# Tuning a nanobody against 4a-hydroxytetrahydrobiopterin dehydratase

The target, 4a-hydroxytetrahydrobiopterin dehydratase from the Bacteroidota/Chlorobiota group: MDKLPEEEIKRLLTELPGWEYDGKSIKKIFSAKNYPAAMGFVTAIGGICQRKNHHPDFILMKFREIEVSFSTHSAGGITEKDIEIAKELENLPL

The starting nanobody: DVQLQESGGGLVQAGGSLRLSCAASGSTFDFLEMGWWRQAPGKEREFVARISRRGIILLADSVKGRFTISIDSAENTLALQMNRLKPEDTAVYYCFAYRNQKYWGQGTQVTVSS

Predicted complex (target, then binder):
């Protein structure tokens, strides 16, 4: 899986509101309505990532906020796998 | 609900400058991102610039070095400073904001004459 050119990353992120690219990873902060919903969301992320065999750089939970970060270490950047995971996460209930 | 109101559009000669503003009302100013898109006659709406809540800026290549995007959180406004304008920049400019859904302004016309 080849890393995406920066211009392609930018173009793809225009379709993924709230996702930002910092030069090495794509990231988003999700806000759940309460702590149990946040825990459920984190668990759902884990399930999706395991099914796709593609896992985040990190998941950071601060009470009701969940930050996720994705990159493809073997490619040294962002690949289509990172974009596809981001799209999947947008379908999860909060 | 959230309403976005653009201002600052108008007619300017090539090489000139304009500053667009967008005021948000009906909600706290806590969007994950805000930005600008534009639509020229006969074309699809295209991305211009966005700024995230953390201040990460993304600019379209066609405007890099000429346009600057900023947020004034105290005034609840988003700004687009447009310098060295070209006729190709002529379009309706739309303010954009995102929290858990997309919000769009009504648009402001920018016309750049030679």
């Amino acid at each position: 899986m080849d890393k995406l050119p920066e211009e392609e990353i930018k173009r793809l992120l225009t379709e993924l509101p709230g996702w930002e690219y910092d030069g090495k990873s794509i990231k988003k902060i999700f806000s759940a309505k309460n702590y149990p919903a946040a825990m459920g969301f984190v668990t759902a992320i884990g399930g999706i990532c395991q099914r796709k065999n593609h896992h985040p750089d990190f998941i950071l939970m601060k009470f009701r906020e969940i930050e996720v970060s994705f990159s493809t270490h073997s490619a040294g950047g962002i690949t289509e796998k990172d974009i596809e995971i981001a799209k999947e996460l947008e379908n999860l209930p909060l | 609900d959230v309403q976005l109101q653009e201002s600052g559009g108008g007619l300017v000669q090539a090489g000139g400058s304009l500053r667009l503003s967008c005021a948000a009302s009906g909600s706290t100013f806590d969007f994950l991102e805000m930005g600008w898109w534009r639509q020229a006659p006969g074309k699809e709406r295209e991305f211009v610039a966005r700024i995230s809540r953390r201040g990460i800026i993304l600019l379209a290549d066609s405007v890099k070095g000429r346009f600057t995007i900023s947020i004034d959180s105290a005034e609840n406004t988003l700004a687009l400073q447009m310098n060295r304008l070209k006729p190709e920049d002529t379009a309706v400019y739309y303010c954009f904001a995102y929290r858990n859904q997309k919000y769009w302004g009504q648009g402001t016309q920018v016309t750049v004459s030679s």

The site runs from the target's helical Glu7, Lys10, Leu13 and Thr14, through a loop spanning Leu16 to Tyr21, to the strand residues Lys27, Lys28, Ile29 and Glu67. The nanobody meets it with all three CDR loops and some framework. Numbering is sequential along each chain, with no antibody scheme applied.

Nothing here is measured in a lab: both the structures and the effects of substitutions are computed. Each mutant is built from the best design so far and compared with it.

Mutant 1. F29S/I56W changes the binder's Phe29 in CDR1, which has no steady target contact, and Ile56 in CDR2, which rests on the target's Glu20. The variant is predicted to outperform the starting design, and both substitutions carry forward. Ser29 stays out of contact, while Trp56 lies against the target's Glu20 and Tyr21 and hydrogen-bonds to the Tyr21 backbone. The broad ring is the likelier cause, though neither change is tested alone.

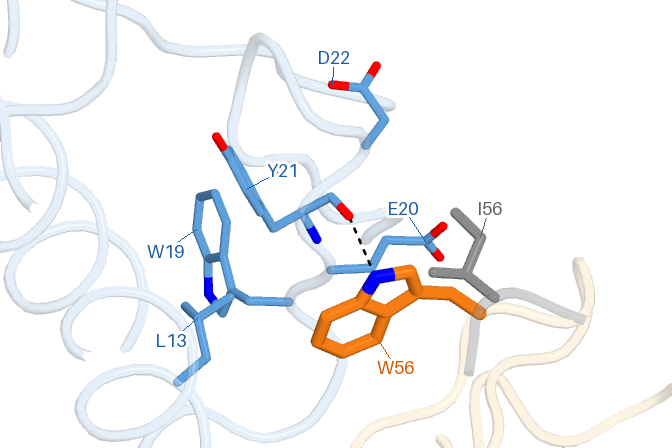
I56W near the target's Glu20 and Tyr21, with the old side chain gray, the new one orange and target residues blue. Here and below, any dashes link polar atoms that lie close in one sampled model; a bond that most other predictions lack is treated as absent in the text.

Mutant 2. W56L/K102R replaces that tryptophan, along with the CDR3 lysine that touches the target's Pro17. The pair is a predicted loss for binding, and the model cannot place the nanobody with confidence. Leucine lacks both the flat face and the hydrogen-bond donor of tryptophan, but Arg102 may share the blame.

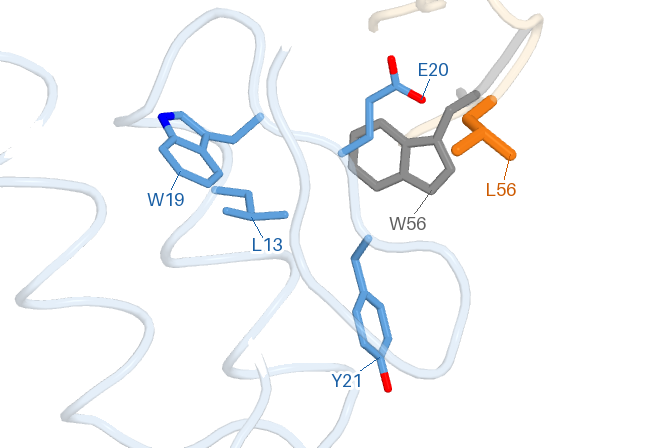
W56L beside the target's Leu13, Glu20 and Tyr21.

Mutant 3. S52P alters a CDR2 serine that sits against the target's Glu20 and hydrogen-bonds to it. Set against the best design so far, the variant is expected to bind far more weakly. No reliable pose emerges. Proline has no donor to offer the glutamate, and its ring may also distort the loop.

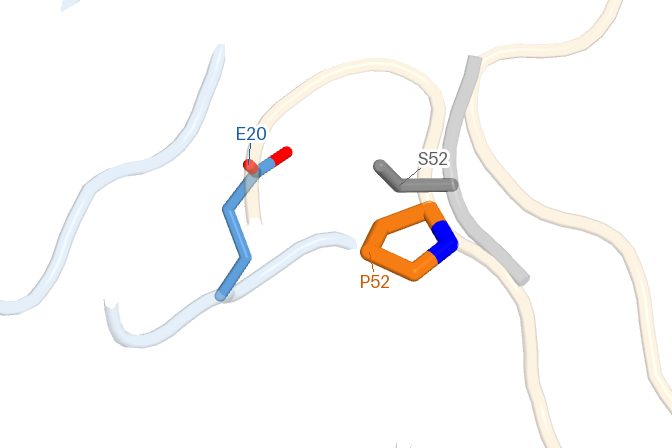
S52P overlaid on the earlier pose, with the target's Glu20.

Mutant 4. R50T shortens a CDR2 arginine that hydrogen-bonds to the target's backbone at Leu13, Leu16 and Trp19. In this variant, the modelled association is much weaker than in the best design so far, with no dependable binding geometry. Arginine can reach several backbone carbonyls at once, and threonine is probably too short to do so.

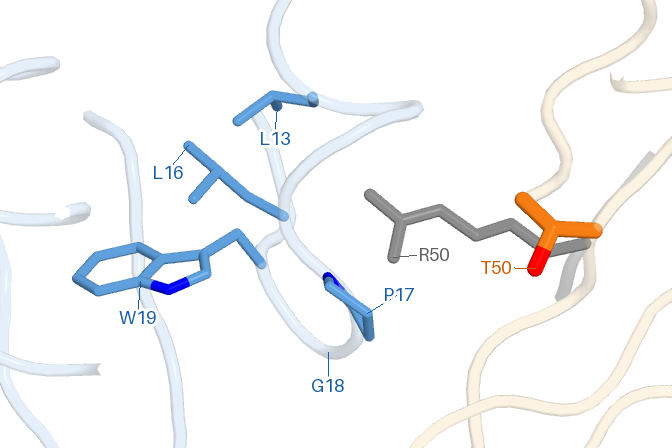
R50T facing the target's Leu13, Leu16 and Trp19.

Mutant 5. W56R/Y98F changes the tryptophan on the target's Glu20 and Tyr21, plus a CDR3 tyrosine that covers the target's Pro17, Gly18 and Lys28 and hydrogen-bonds to that lysine. Predicted binding falls far short of the best design so far, and the pose is uncertain. Losing either the tryptophan ring or the tyrosine hydroxyl could account for it.

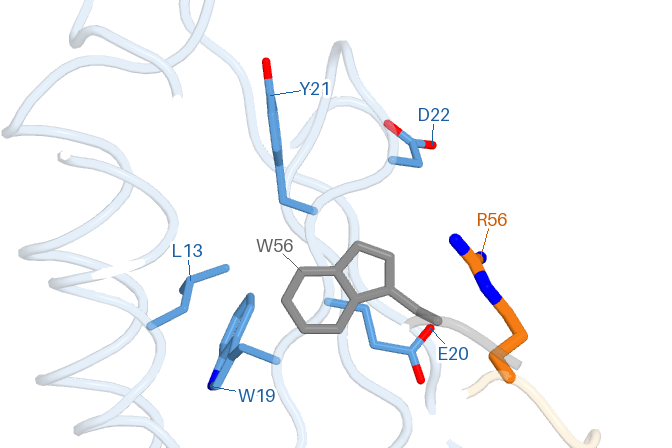
W56R with the target's Trp19, Glu20, Tyr21 and Asp22.

Mutant 6. L58V trims a CDR2 leucine lying along the target's helix at Lys10, Leu13 and Thr14. It is a predicted gain for binding and carries forward. Val58 touches only Lys10, but the binder's Trp56 now reaches that lysine too, and its Leu32 meets the target's Gly18. Other contacts go, including a salt bridge from the binder's Arg53 to the target's Glu65. A shorter side chain may let its neighbors settle better, though the contacts give no clear explanation.

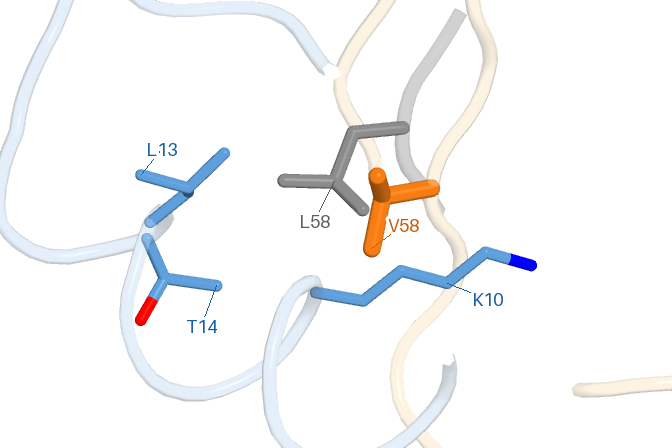
L58V against the target's Lys10, Leu13 and Thr14.

Mutant 7. W56I restores the original isoleucine in place of a ring that now spans the target's Lys10, Leu13, Glu20 and Tyr21. Compared with the best design so far, the variant is predicted to bind much more weakly, and it finds no convincing pose. This substitution stands alone, so position 56 clearly matters to the model. Isoleucine probably covers too little of the patch.

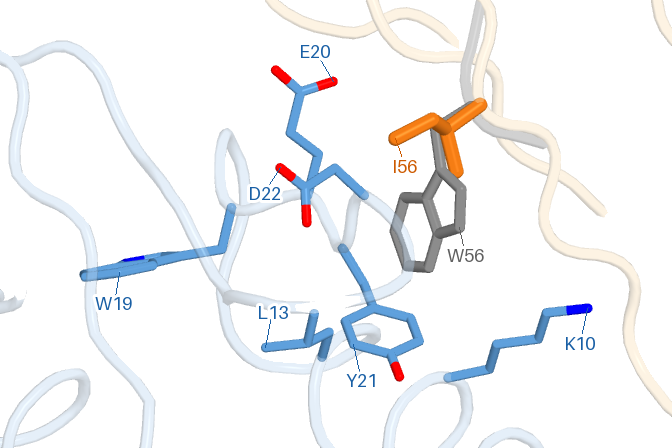
W56I overlaid on the earlier pose, among the target's Lys10, Leu13, Glu20 and Tyr21.

Mutant 8. R50L/S52D/R54K/W56Y rewrites much of CDR2: the backbone-binding Arg50, the Ser52 and Trp56 that flank the target's Glu20, and Arg54, which forms salt bridges with the target's Glu20 and Glu67. The computed interaction is far weaker than in the best design so far, with no trustworthy placement. Leu50 cannot hydrogen-bond through its side chain, and Asp52 would put acid beside acid. Lys54 and Tyr56 cannot be judged in this company.

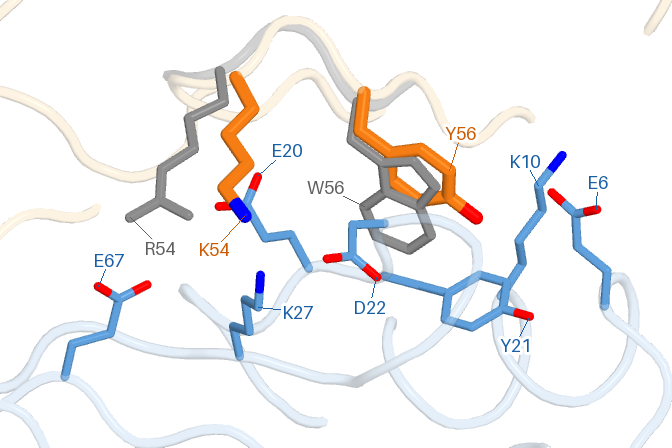
W56Y and R54K overlaid on the earlier pose, with the target's Glu20, Tyr21 and Glu67.

Mutant 9. V58S/F96I/Y98H/K102H changes the valine on the target's Lys10 and the CDR3 residues around the target's Pro17, of which Phe96 only grazes it. The variant is predicted to underperform the best design so far by a wide margin, and its pose is unresolved. Thinning the nonpolar contact on both helix and loop may be responsible, but no single change can be singled out.

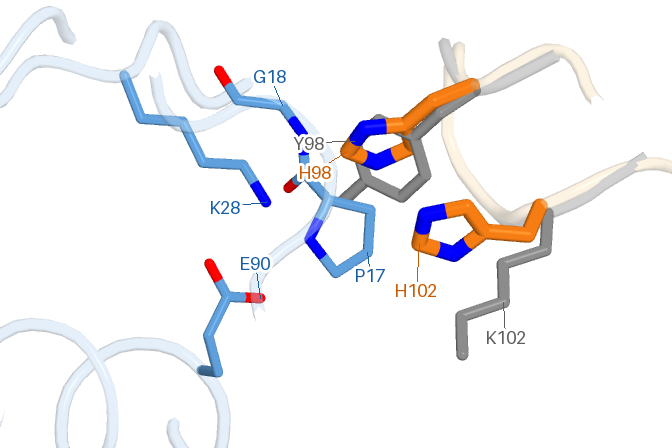
Y98H and K102H overlaid on the earlier pose, near the target's Pro17, Gly18 and Lys28.

Mutant 10. W56L/K102F again swaps the tryptophan over the target's helix and loop for leucine, now with phenylalanine replacing the lysine on the target's Pro17. This is a large predicted loss for binding, without a credible pose. Together with mutants 2 and 7, it casts suspicion on aliphatic side chains at binder position 56, leaving position 102 an open question.

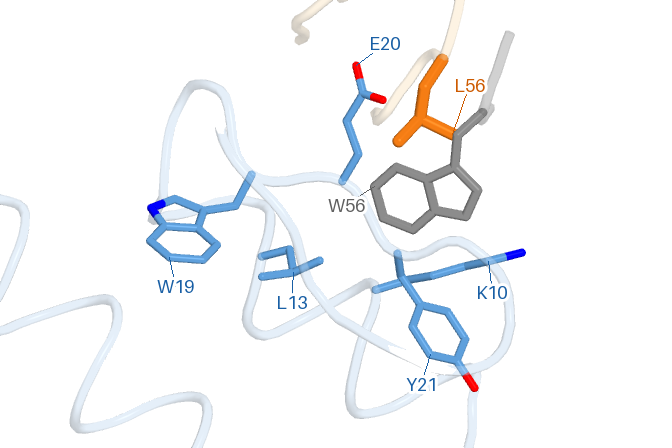
W56L among the target's Lys10, Leu13, Glu20 and Tyr21.

Mutant 11. R54N replaces the arginine that pairs with the target's Glu20 and Glu67 while sitting near the like charge of its Lys27. Next to the best design so far, the variant is expected to bind far more weakly. Asn54 still touches Glu20 and hydrogen-bonds to it, but the salt bridges are gone. A short, neutral side chain seems a poor substitute for a long, positive one here.

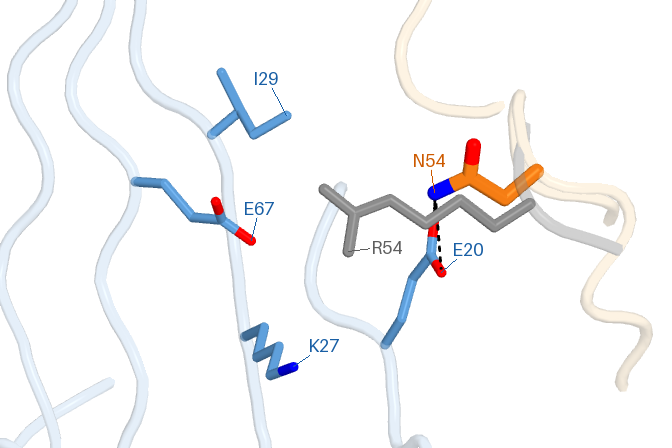
R54N with the target's Glu20, Lys27 and Glu67.

Mutant 12. L32I/Y98R changes a CDR1 leucine touching the target's Gly18, Lys28 and Ile29, and the tyrosine hydrogen-bonded to that same Lys28. The modelled attachment is much weaker than in the best design so far, and no firm pose appears. Arg98 would bring positive charge up to the lysine, a plausible penalty, although the reshaped Ile32 could contribute.

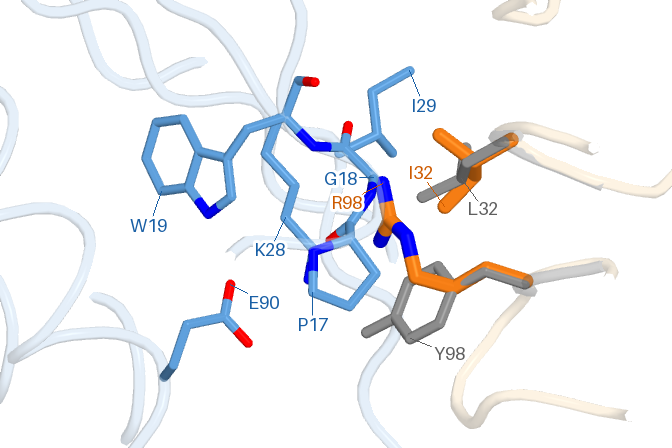
Y98R and L32I overlaid on the earlier pose, with the target's Pro17, Gly18, Lys28 and Ile29.

Mutant 13. L32S/R50Q/R54H/Y98V replaces the leucine and tyrosine around the target's Gly18 and Lys28, and the arginines that hold its backbone and glutamates. Predicted binding lags far behind the best design so far, with no settled orientation. Since substituting either arginine alone already hurts the prediction, this says little about Ser32 or Val98.

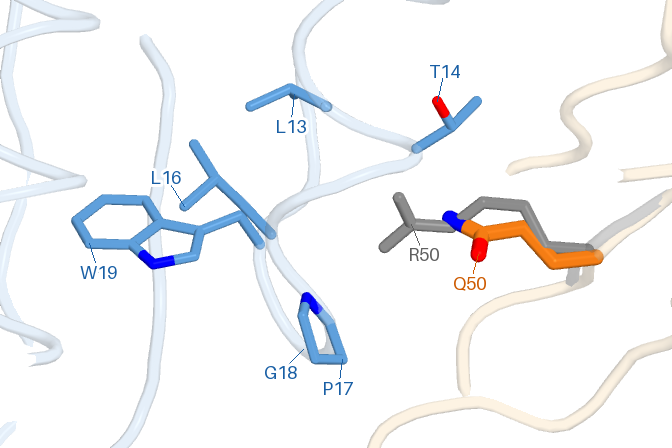
R50Q overlaid on the earlier pose, facing the target's Leu13, Leu16 and Trp19.

Mutant 14. E33Y/S52Y puts tyrosines in place of a CDR1 glutamate that hydrogen-bonds to the target's Gly18 backbone and the serine on the target's Glu20. The combination is a large predicted loss for binding, and the model offers no secure pose. The rings may be too bulky to preserve these close polar contacts.

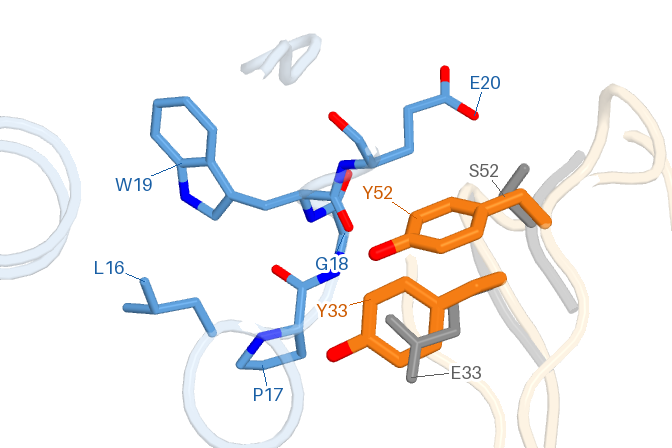
S52Y and E33Y overlaid on the earlier pose, along the target's loop from Leu16 to Glu20.

Mutant 15. R50V revisits the arginine, which in this design hydrogen-bonds to the target's backbone at Leu13 and Trp19. Relative to the best design so far, the variant is predicted to bind more weakly. The complex still forms in the model, and the binder's Glu33 gains contact with the target's Pro17, but Val50 makes no lasting contact. Like threonine, it apparently cannot span the gap.

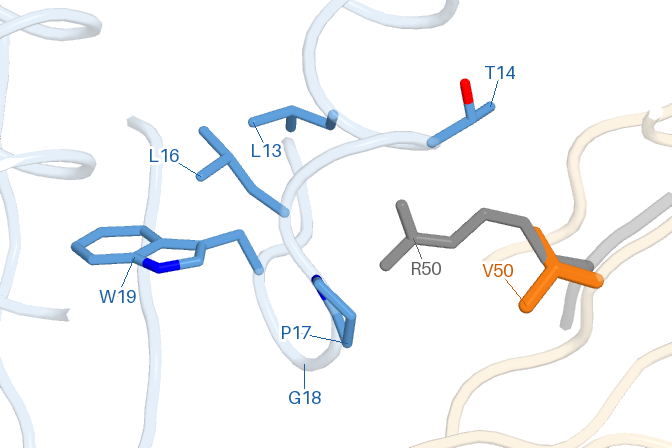
R50V opposite the target's Leu13, Leu16 and Trp19.

Mutant 16. T28V/W56F/V58I/F96L changes Thr28, which has no steady target contact, Trp56 on the helix and loop, Val58 on the target's Lys10, and Phe96 at the edge of the target's Pro17. The computed interaction is stronger than in the best design so far, and all four substitutions carry forward. Phe56 covers the same target residues as tryptophan without the hydrogen bond, while Ile58 adds the target's Leu13. Val28 and Leu96 make no steady contact, and the binder's Arg50 regains the target's Leu16 backbone. Credit cannot be divided, but the ring at 56 seems to matter more than its hydrogen bond.

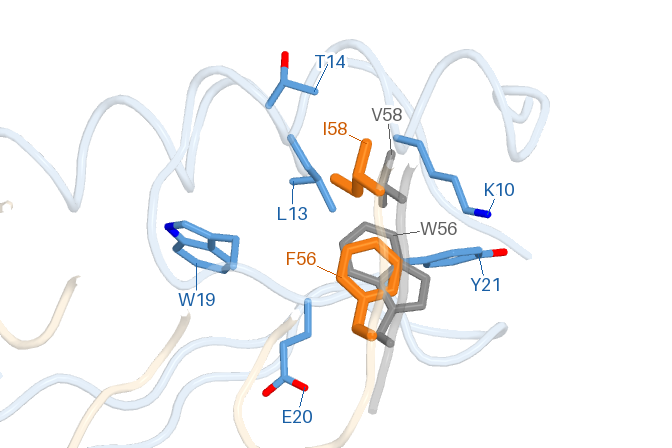
W56F and V58I with the target's Lys10, Leu13, Glu20 and Tyr21.

Mutant 17. E33D/S52W/F56G/Y98F alters the binder's hydrogen-bond partners for the target's Gly18, Glu20 and Lys28, along with the ring lying on its Tyr21. The variant is predicted to underperform the best design so far badly, and its placement is unreliable. Glycine would leave the ring's patch bare and Trp52 may crowd the loop, so the subtler Asp33 and Phe98 cannot be assessed.

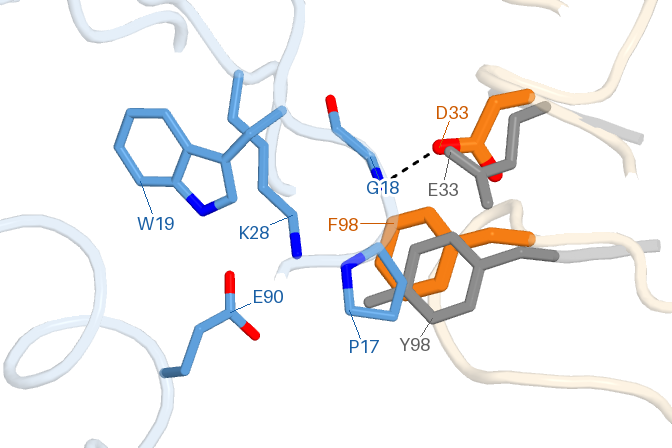
Y98F and E33D near the target's Pro17, Gly18 and Lys28.

Mutant 18. R50S/S52N/F56I/I58M changes the CDR2 residues that hold the target's loop backbone and Glu20, and those covering its Lys10 and Leu13. The set is a large predicted loss for binding, with no well-defined pose. A short residue at 50 and isoleucine at 56 have each been costly alone, which probably suffices to explain it.

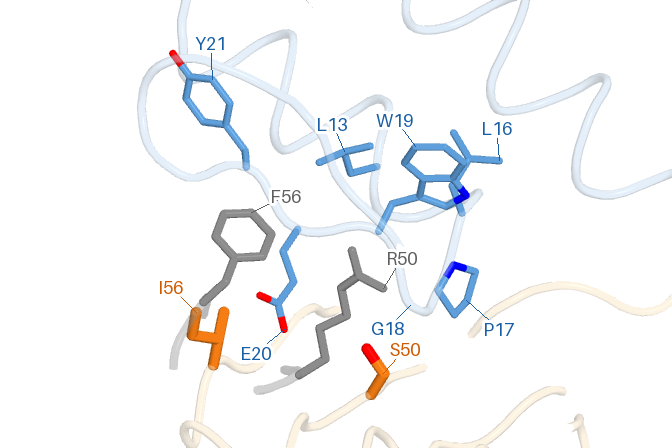
F56I and R50S along the target's Leu13, Leu16, Trp19, Glu20 and Tyr21.

Mutant 19. R54Q/F56L/I57Y/Y98R replaces the arginine on the target's glutamates, the ring on its Tyr21, an isoleucine that just brushes its Lys10, and the tyrosine on its Lys28. Against the best design so far, the variant is expected to bind far more weakly, and the model settles on no clear pose. Losing the salt bridges and the original rings is the likely cause, and Tyr57's effect is unknown.

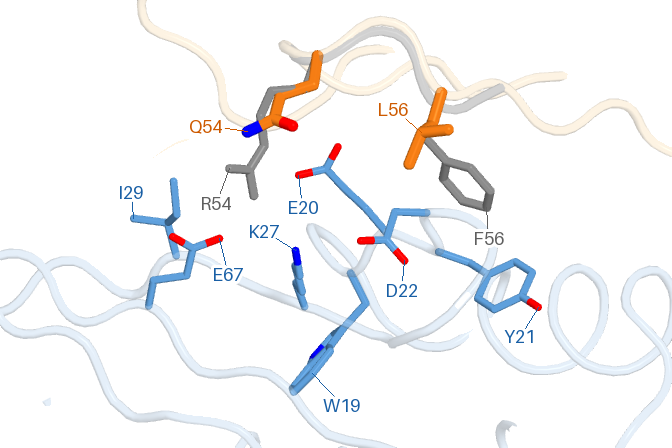
F56L and R54Q overlaid on the earlier pose, with the target's Glu20, Tyr21 and Glu67.

The best design overall is mutant 16, which differs from the start by T28V/F29S/I56F/L58I/F96L. Its predicted binding is far better than the starting nanobody's, although the modelled interface is only moderately confident.

Its sequence: DVQLQESGGGLVQAGGSLRLSCAASGSVSDFLEMGWWRQAPGKEREFVARISRRGFIILADSVKGRFTISIDSAENTLALQMNRLKPEDTAVYYCLAYRNQKYWGQGTQVTVSS

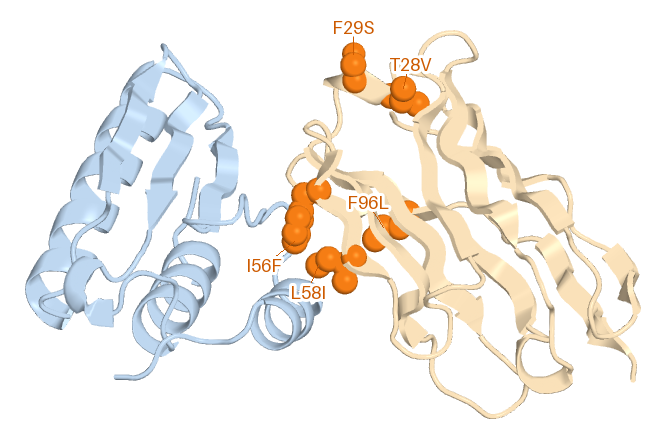
The final complex, with the target pale blue, the binder pale orange and side chains that differ from the start as orange spheres.

So what does this target want? The predictions favor a binder that grips the loop from Leu16 to Tyr21, chiefly through CDR2. Binder position 50 calls for arginine to reach the target's backbone, and position 54 for arginine to pair with the target's Glu20 and Glu67. Between them, the small hydrogen-bonding Ser52 is worth keeping.

At binder position 56, the predictions favor tryptophan or phenylalanine, spread over the target's Lys10, Leu13, Glu20 and Tyr21. At position 58, valine beats leucine, and isoleucine works alongside Phe56. The binder's Leu32, Glu33, Tyr98 and Lys102 cover the region around the target's Pro17 and Gly18. They are sensible to retain, though none is changed in isolation.

The predictions argue against shortening either arginine, putting proline at 52, or trading the ring at 56 for an aliphatic chain. Bulk or negative charge at 52 and positive charge at 98 also look risky, but that evidence comes only from combined substitutions.